Nanobody binding to a Streptomyces N-acetyltransferase

The target was an N-acetyltransferase from Streptomyces, or possibly one domain of it, and the binder was a 113-residue nanobody.

Target sequence: MTRHPRSTRPESGAAPAFHATSAGRPAGPRELLIRDAADREIGRIEFRLCRACGTGHVESVTVAPSWQGQGLAREALHRILPDDLALTWTTSRQTGQGRAFFAAVTEETGIDFPAGQPGCVHLREPG

Starting nanobody: DVQLQASGGGSVQAGGSLRLSCVASQNVFSFIAMGWYRQVPGSQRERVALINRYKTEYAGSVEGRFTISRDNAKNSIYLQMNNLKPEDSAVYYCRALGRGTYWGQGTQVTVSS

Predicted structure:
């Protein structure tokens, strides 16, 4: 006899919110935060992008376990992509879950996200 | 709100050609990707062609016969379908990927022997 726990999320239309932080400088670290209706952080993408070099780098993608499986990480990733510029992307080391995630994003977007060193020096500097 | 309207389907004999059009309610370059999908009753939709800012991609079964293209001035993408085969018969849908995924209504393509 198999039991599957139900989601404890409200049935209301309260969708999670996405909030982007500003980089302190060009190519500096940025975050896209995902928060629930109670304003608690339930996920984030840590990333950088260098518009001058046309490069982007994803450092981490996290979603709280109880919120996984609902496409939140993919929606967050879509939101960090510029709408006026094509970037060459890299990522930090990918786990098995990370590889599956980026493979799904590549399938829907046609954009590759290989693991590797950031694509330009600006993405590697502390500042 | 994003709206997509697909058109250009119809009936054609094997070996013939059709051109599908999809008009978006906004500039098509601003989407992460756009594409054409097709579906036969009882099966899942399958990707036929994709276009983004970098490249085009095609399903192996249509490569060399189908061409996806974009006209930013008309907010449109197209699918030129040449040398059509009966197995190309399906309902064809355009898709745009932006903040969300948006689908047009289907247009029927029927290829007879």
């Amino acid at each position: 006899m198999t039991r599957h726990p139900r989601s404890t999320r409200p049935e209301s239309g309260a969708a999670p919110a996405f909030h982007a932080t500003s980089a302190g400088r060009p190519a500096g670290p940025r975050e896209l935060l995902i928060r629930d209706a109670a304003d608690r952080e339930i996920g984030r993408i840590e990333f950088r992008l260098c518009r001058a070099c046309g490069t982007g780098h994803v450092e981490s993608v996290t979603v709280a376990p109880s919120w996984q499986g609902q496409g939140l990480a993919r929606e967050a990733l879509h939101r960090i992509l510029p709408d006026d510029l094509a970037l060459t992307w890299t990522t930090s080391r990918q786990t098995g879950q990370g590889r599956a995630f980026f493979a799904a994003v590549t399938e829907e977007t046609g954009i590759d996200f290989p693991a590797g060193q950031p694509g330009c020096v600006h993405l590697r500097e502390p500042g | 709100d994003v709206q997509l309207q697909a058109s250009g389907g119809g009936s054609v004999q094997a070996g013939g050609s059709l051109r599908l059009s999809c008009v978006a309610s906004q500039n098509v370059f601003s989407f992460i990707a756009m594409g054409w999908y097709r579906q036969v009753p009882g099966s899942q939709r399958e990707r036929v062609a994709l276009i983004n800012r970098y490249k085009t991609e095609y399903a192996g079964s249509v490569e060399g016969r189908f061409t996806i293209s974009r006209d930013n001035a008309k907010n449109s993408i197209y699918l030129q379908m040449n040398n059509l085969k009966p197995e190309d018969s399906a309902v064809y849908y355009c898709r745009a990927l932006g903040r969300g995924t948006y689908w047009g209504q289907g247009t029927q393509v029927t290829v007879s022997s």

Residues are numbered sequentially along each chain, not by an antibody scheme. The target site covered helical surfaces at Arg74 to Arg79 and Glu107 to Thr109, the loops after them (Leu81 to Leu87 and Gly110 to Asp112), and Thr88 on a strand. All structures and outcomes here were model predictions, and none was checked by experiment. Each step made one or more swaps in the running best nanobody, beginning with the starting design.

Model output for Tyr54Ile, in CDR2, was roughly unaltered binding. The tyrosine had rested against target Ala86, Leu87 and Ile111 and hydrogen-bonded to the Leu87 backbone. Isoleucine kept only the Ala86 contact, which suggested that the others added little overall. The starting design remained the running best.

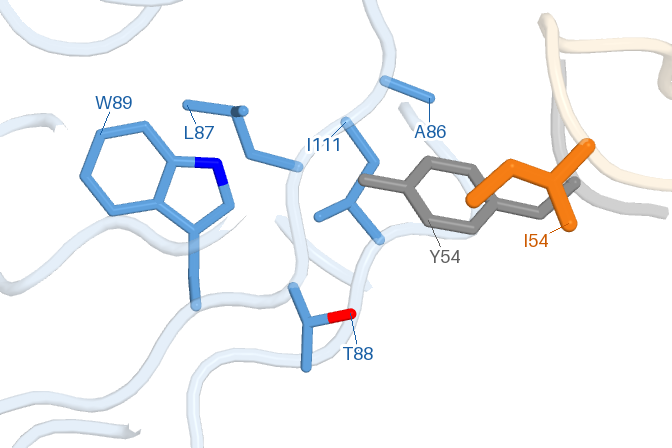
Tyr54Ile near target Ala86, Leu87 and Ile111, with the old side chain gray, the new one orange and target residues blue. Throughout, dashed lines are the polar contacts of just the one model drawn; only those that persist from model to model count as bonds in the text.

The predicted effect of Asn52Gly, also in CDR2, was much weaker binding. Asn52 had hydrogen-bonded to the backbone of target Thr109 and Gly110, where a helix ends. Glycine has no side chain to do this, and the variant had no reliable docked position. It was dropped.

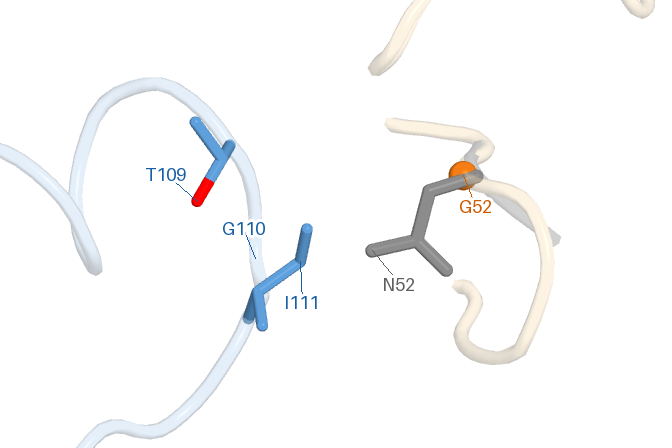
Asn52Gly overlaid on the earlier pose, beside target Thr109, Gly110 and Ile111.

With Arg95Gln, in CDR3, predicted binding went down sharply. The arginine had hydrogen-bonded to the backbone of target Glu108. Glutamine is shorter and neutral, so it probably could not replace that link. No dependable complex emerged, and Arg95 stayed.

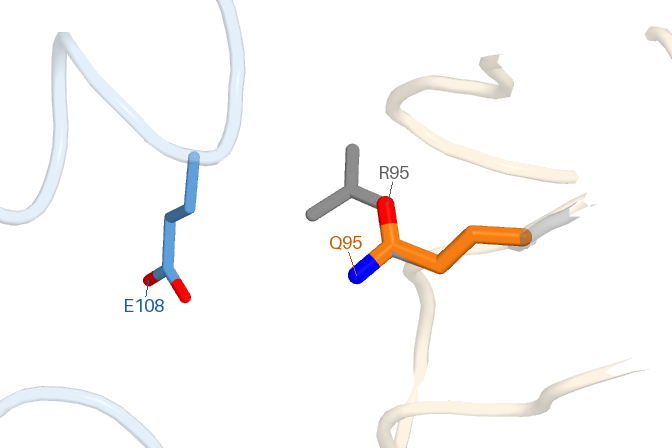
Arg95Gln overlaid on the earlier pose, beside target Glu108.

Swapping in Leu50Glu, in CDR2, was predicted to leave the nanobody a far weaker binder. Leu50 had lain against target Thr109 and Gly110. A carboxylate there would be partly buried near the acidic Glu107 and Glu108, which may explain why the binder could not be placed with confidence. The swap was discarded.

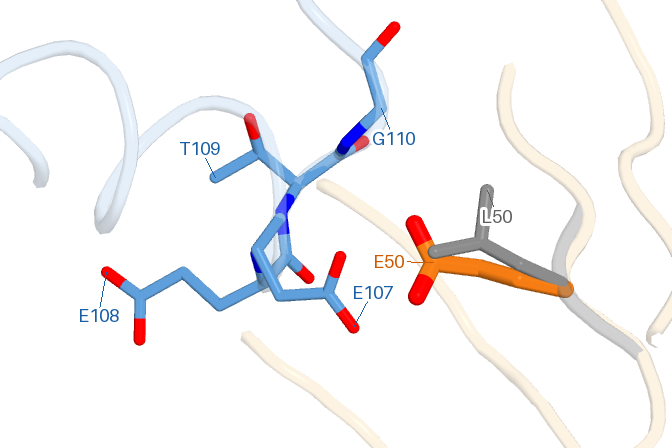
Leu50Glu overlaid on the earlier pose, beside target Glu107 to Gly110.

Benchmarked against the running best, Arg95Lys ranked far lower for predicted binding and was set aside. Lysine kept the positive charge but, like glutamine, gave no trustworthy pose. The bond to the target's Glu108 backbone therefore seemed to need the reach and geometry of arginine's guanidinium group.

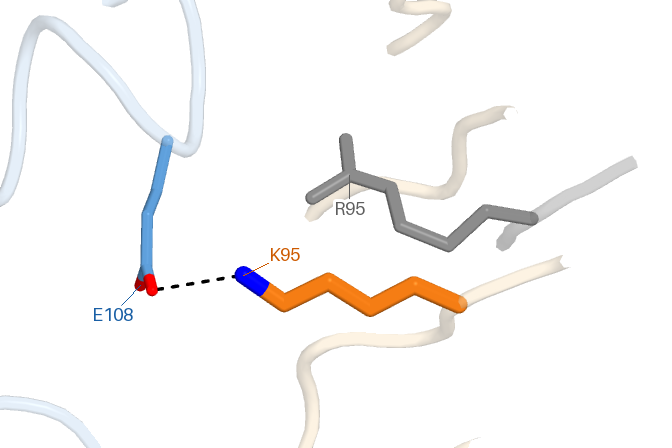
Arg95Lys beside target Glu108.

Model output for Leu97His, in CDR3, was impaired binding. Leucine had nestled against target His78, Glu108 and Thr109, whereas histidine touched only Glu108, and the binder shifted. Binder Arg53 gained a salt bridge to target Asp83 but left Ala86, and CDR2 lost hydrogen bonds to the backbone of target Gly110 and Leu87. A flat, polar ring apparently fitted this spot poorly, so Leu97 was retained.

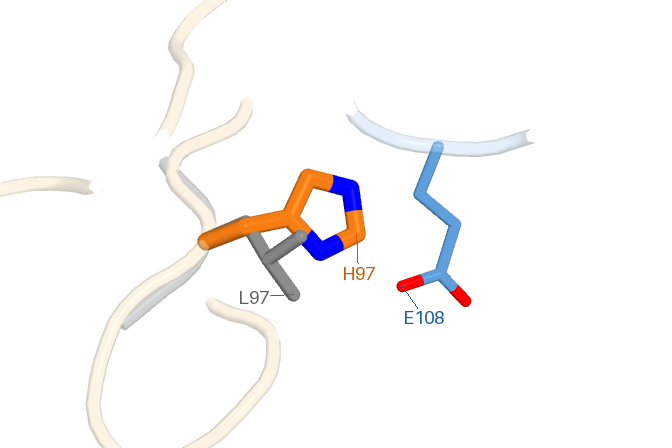
Leu97His beside target Glu108, with the old binder overlaid on the new pose.

The predicted effect of Arg99Tyr, in CDR3, was stronger binding. The arginine had sat close to the like charge of target Arg79. Tyrosine lay against target Glu75 and Arg79, and the binder backbone at positions 98 and 99 now hydrogen-bonded to target His78. Replacing repulsion with packing plausibly outweighed the contacts that binder Asn52 lost with target Gly110, and binder Arg53 with Asp83 and Ala86. This variant became the running best.

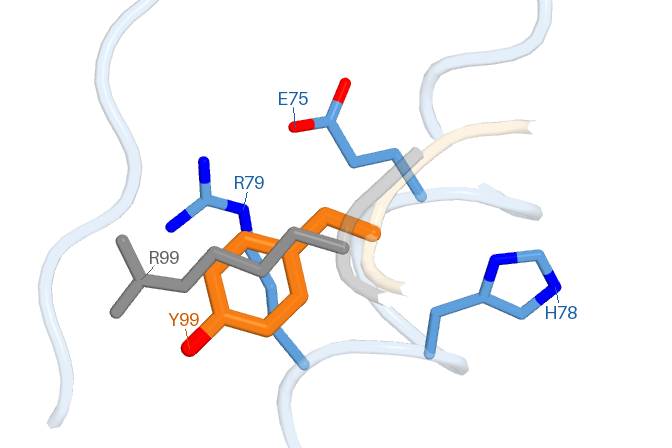
Arg99Tyr beside target Glu75, His78 and Arg79.

With Tyr54Gln, predicted binding went up. Like isoleucine earlier, glutamine touched only target Ala86. Nearby, however, binder Asn52 and Arg53 recovered their hydrogen bonds to the backbone of target Gly110 and Asp83, and Arg53 settled against Leu85. A slimmer side chain may have let CDR2 seat better, although isoleucine had been tried before Tyr99 was present and was not directly comparable. Gln54 was carried forward with Tyr99.

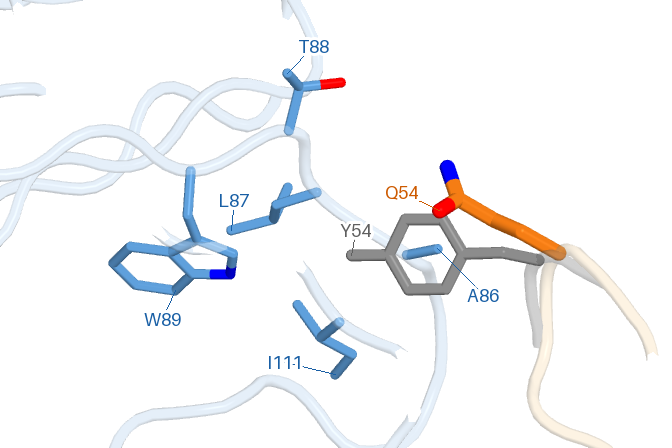
Tyr54Gln near target Ala86, Leu87 and Ile111.

Swapping in Phe29Trp and Ala33Leu in CDR1, together with Leu50Tyr, was predicted to leave a far weaker binder. Phe29 had touched target Asp84, while Ala33 and Leu50 both met Thr109. Every replacement was larger, so crowding was a plausible reason that no reliable pose appeared, but no single swap could be blamed. None was kept.

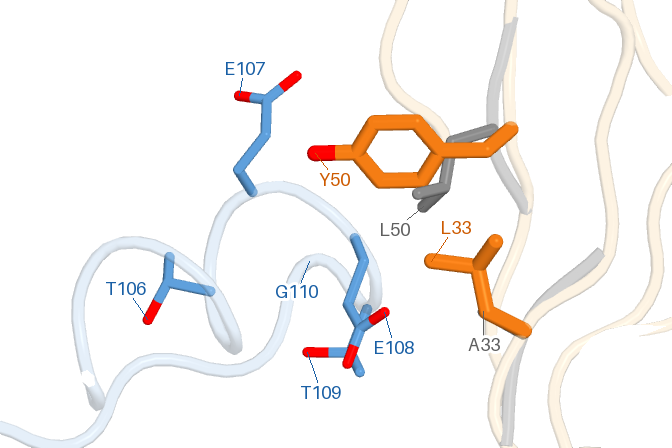
Leu50Tyr and Ala33Leu overlaid on the earlier pose, beside target Thr106 to Gly110.

Against the running best, Arg53Trp, in CDR2, ranked far lower for predicted binding and was dropped. Arg53 had hydrogen-bonded to the backbone of target Pro82 and Asp83 and lain along Asp83 and Leu85. A rigid, neutral indole probably could not mimic a flexible cation on this acidic loop, and the docking became uncertain.

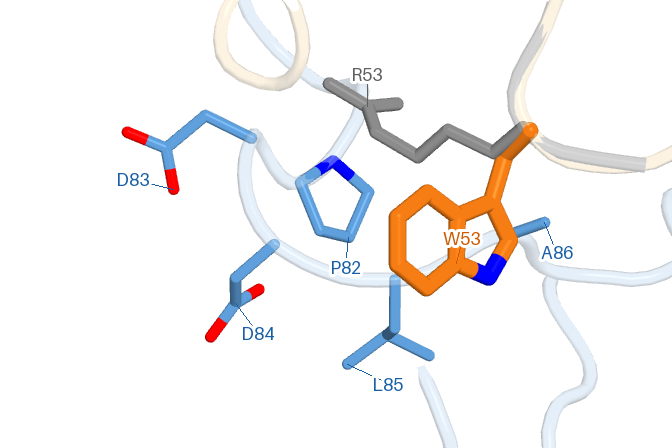
Arg53Trp overlaid on the earlier pose, beside target Pro82 to Ala86.

Model output for Gly100Arg, in CDR3, was essentially unaltered binding. Glycine had made no consistent target contact, while arginine packed against target Glu75 and formed a salt bridge with it. Exposed ion pairs often barely repay the water and side-chain freedom they cost, which may have applied here. Gly100 stayed.

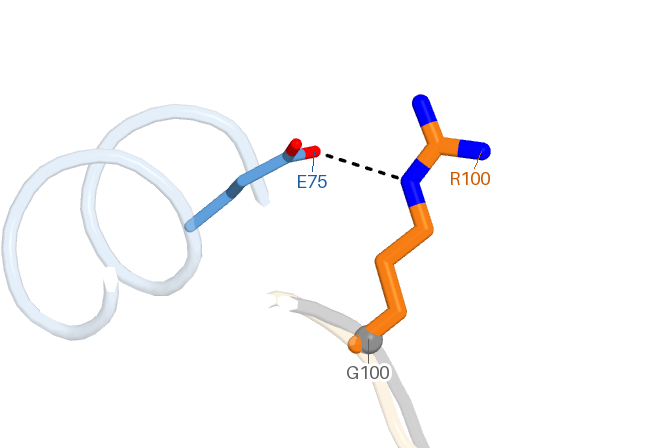
Gly100Arg beside target Glu75.

The predicted effect of Gly98Asn, in CDR3, was weaker binding. The Gly98 backbone had hydrogen-bonded to target His78, but asparagine made no lasting contact. Neighboring Tyr99 traded its own backbone bond to His78 for packing, and binder Phe29 and Arg53 came away from target Asp84 and Leu85, respectively. The swap seemed to disturb the loop's fit in this setting, and the running best was unchanged.

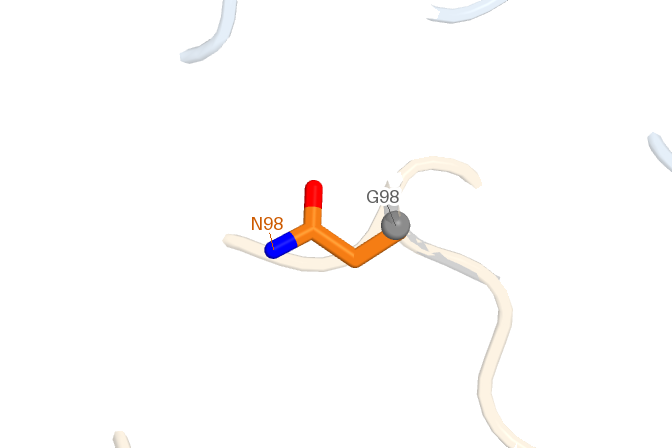
Gly98Asn, with no target residue close enough to be drawn.

With Asn52Met, predicted binding fell steeply. Methionine's side chain cannot donate hydrogen bonds to the backbone of target Thr109 and Gly110, and its nonpolar bulk apparently offered no substitute. The variant found no convincing placement and was discarded.

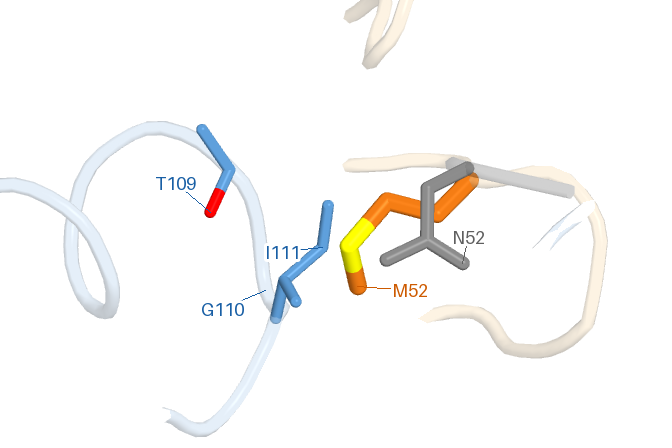
Asn52Met overlaid on the earlier pose, beside target Thr109, Gly110 and Ile111.

Swapping in Asn52Val with the CDR3 changes Gly98Pro and Thr101Tyr was predicted to leave a much weaker binder, and the set was dropped. The original residues had hydrogen-bonded to the target at Thr109 and Gly110, at His78, and at Arg74, respectively. No reliable complex remained. Losing Asn52 might have been enough, given the earlier steps, but proline also restricts the backbone and lacks an amide hydrogen, and the effects could not be separated.

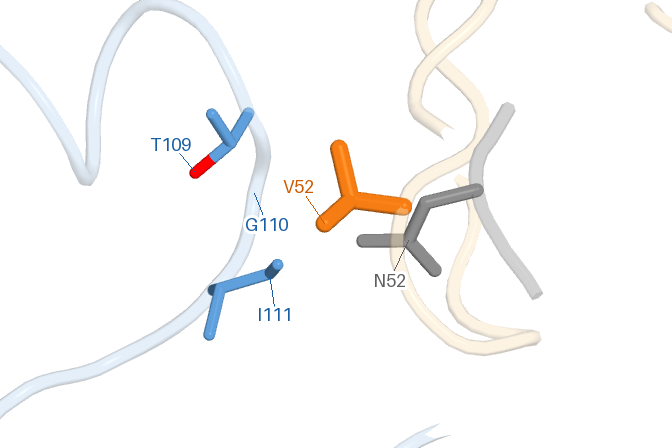
Asn52Val overlaid on the earlier pose, beside target Thr109, Gly110 and Ile111.

Benchmarked against the running best, Leu97Arg ranked far lower for predicted binding. Leucine's packing against target His78, Glu108 and Thr109 gave way to an uncertain pose, despite the nearby acidic residues. Together with the histidine result, this suggested a preference for a compact, nonpolar side chain. Leu97 stayed.

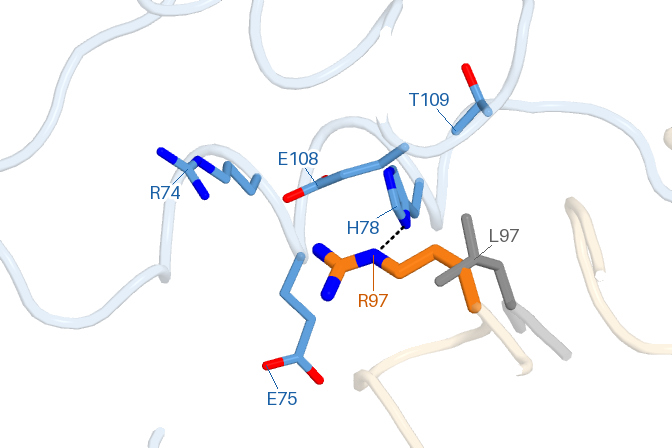
Leu97Arg near target Arg74, Glu75, His78, Glu108 and Thr109.

Model output for Asn52Gln was severely impaired binding. Glutamine preserved the amide but added a methylene, and it too could not be docked with confidence. The hydrogen bonds to the target's Thr109 and Gly110 backbone seemed to require an amide at just the right distance, so Asn52 was retained.

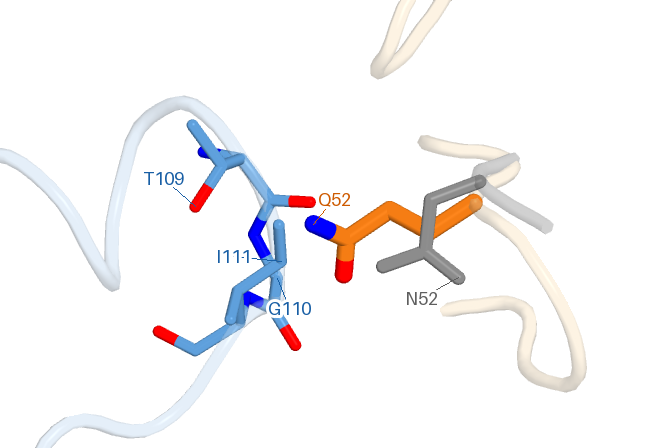
Asn52Gln overlaid on the earlier pose, beside target Thr109, Gly110 and Ile111.

Combining Ile32Asn in CDR1, Glu57Lys in CDR2 and Gly98Asn in CDR3 was predicted to give much stronger binding. Ile32 had packed against target His78, Leu81 and Thr109. Asn32 kept the Leu81 contact and hydrogen-bonded to both the side chain and backbone of His78. Position 57 only grazed target Gly110 before and after, though its charge reversal may have suited this acidic region. Asn98 preserved the backbone bond to His78 that it had lost when tried alone.

Elsewhere, binder Lys55 gained a salt bridge to target Asp112, and Tyr99 packed against Glu75 and bonded through its backbone to Arg74. Binder Arg53 lost its Asp83 hydrogen bond and Leu85 contact, and Leu97 left target Thr109. Because Gly98Asn alone had been unfavorable, the gain probably depended on one or both of the other swaps, but neither was isolated. All three were kept.

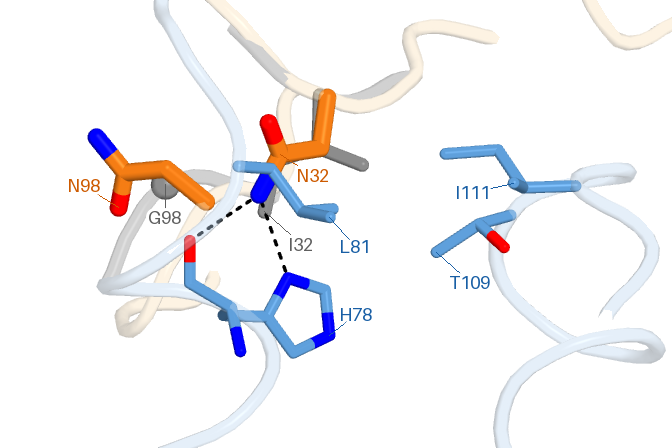
Ile32Asn and Gly98Asn near target His78, Leu81, Thr109 and Ile111.

That design was the best overall. It carried Ile32Asn, Tyr54Gln, Glu57Lys, Gly98Asn and Arg99Tyr, had a confidently modelled interface, and ranked far above the start for predicted binding.

Final nanobody: DVQLQASGGGSVQAGGSLRLSCVASQNVFSFNAMGWYRQVPGSQRERVALINRQKTKYAGSVEGRFTISRDNAKNSIYLQMNNLKPEDSAVYYCRALNYGTYWGQGTQVTVSS

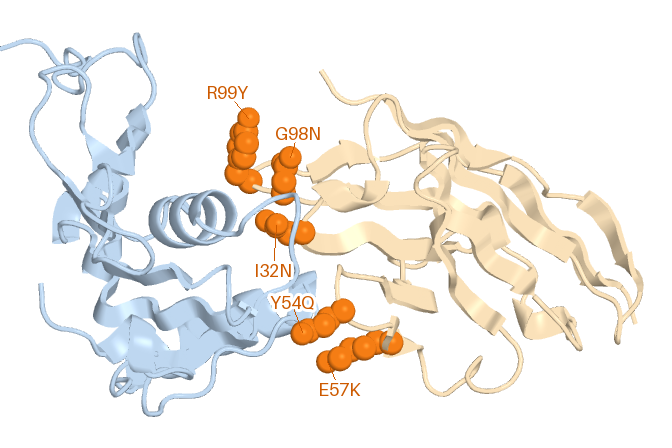
The final complex, with the target pale blue, the binder pale orange and side chains that differ from the start as orange spheres.

On this target, the predictions favored precise hydrogen bonds to the backbone: from binder Asn52 to target Thr109 and Gly110, from Arg53 to the Pro82 loop and, as seen in the starting design, from Arg95 to Glu108. Even conservative replacements at 52 and 95 fared badly. The predictions also favored leucine at binder positions 50 and 97, against target Thr109 and His78, tyrosine at 99 against Arg79, and glutamine over tyrosine at 54. Binder Asn32, Lys57 and Asn98 were supported only as a set. Salt bridges from binder Arg47 to target Glu107 and from Lys55 to Asp112 were present but never probed, while adding one to Glu75 brought no clear gain. The predictions argued against a positive charge facing target Arg79, an acid at binder position 50, polar or charged residues at 97, tryptophan at 53, and enlarging 29, 33 and 50 together.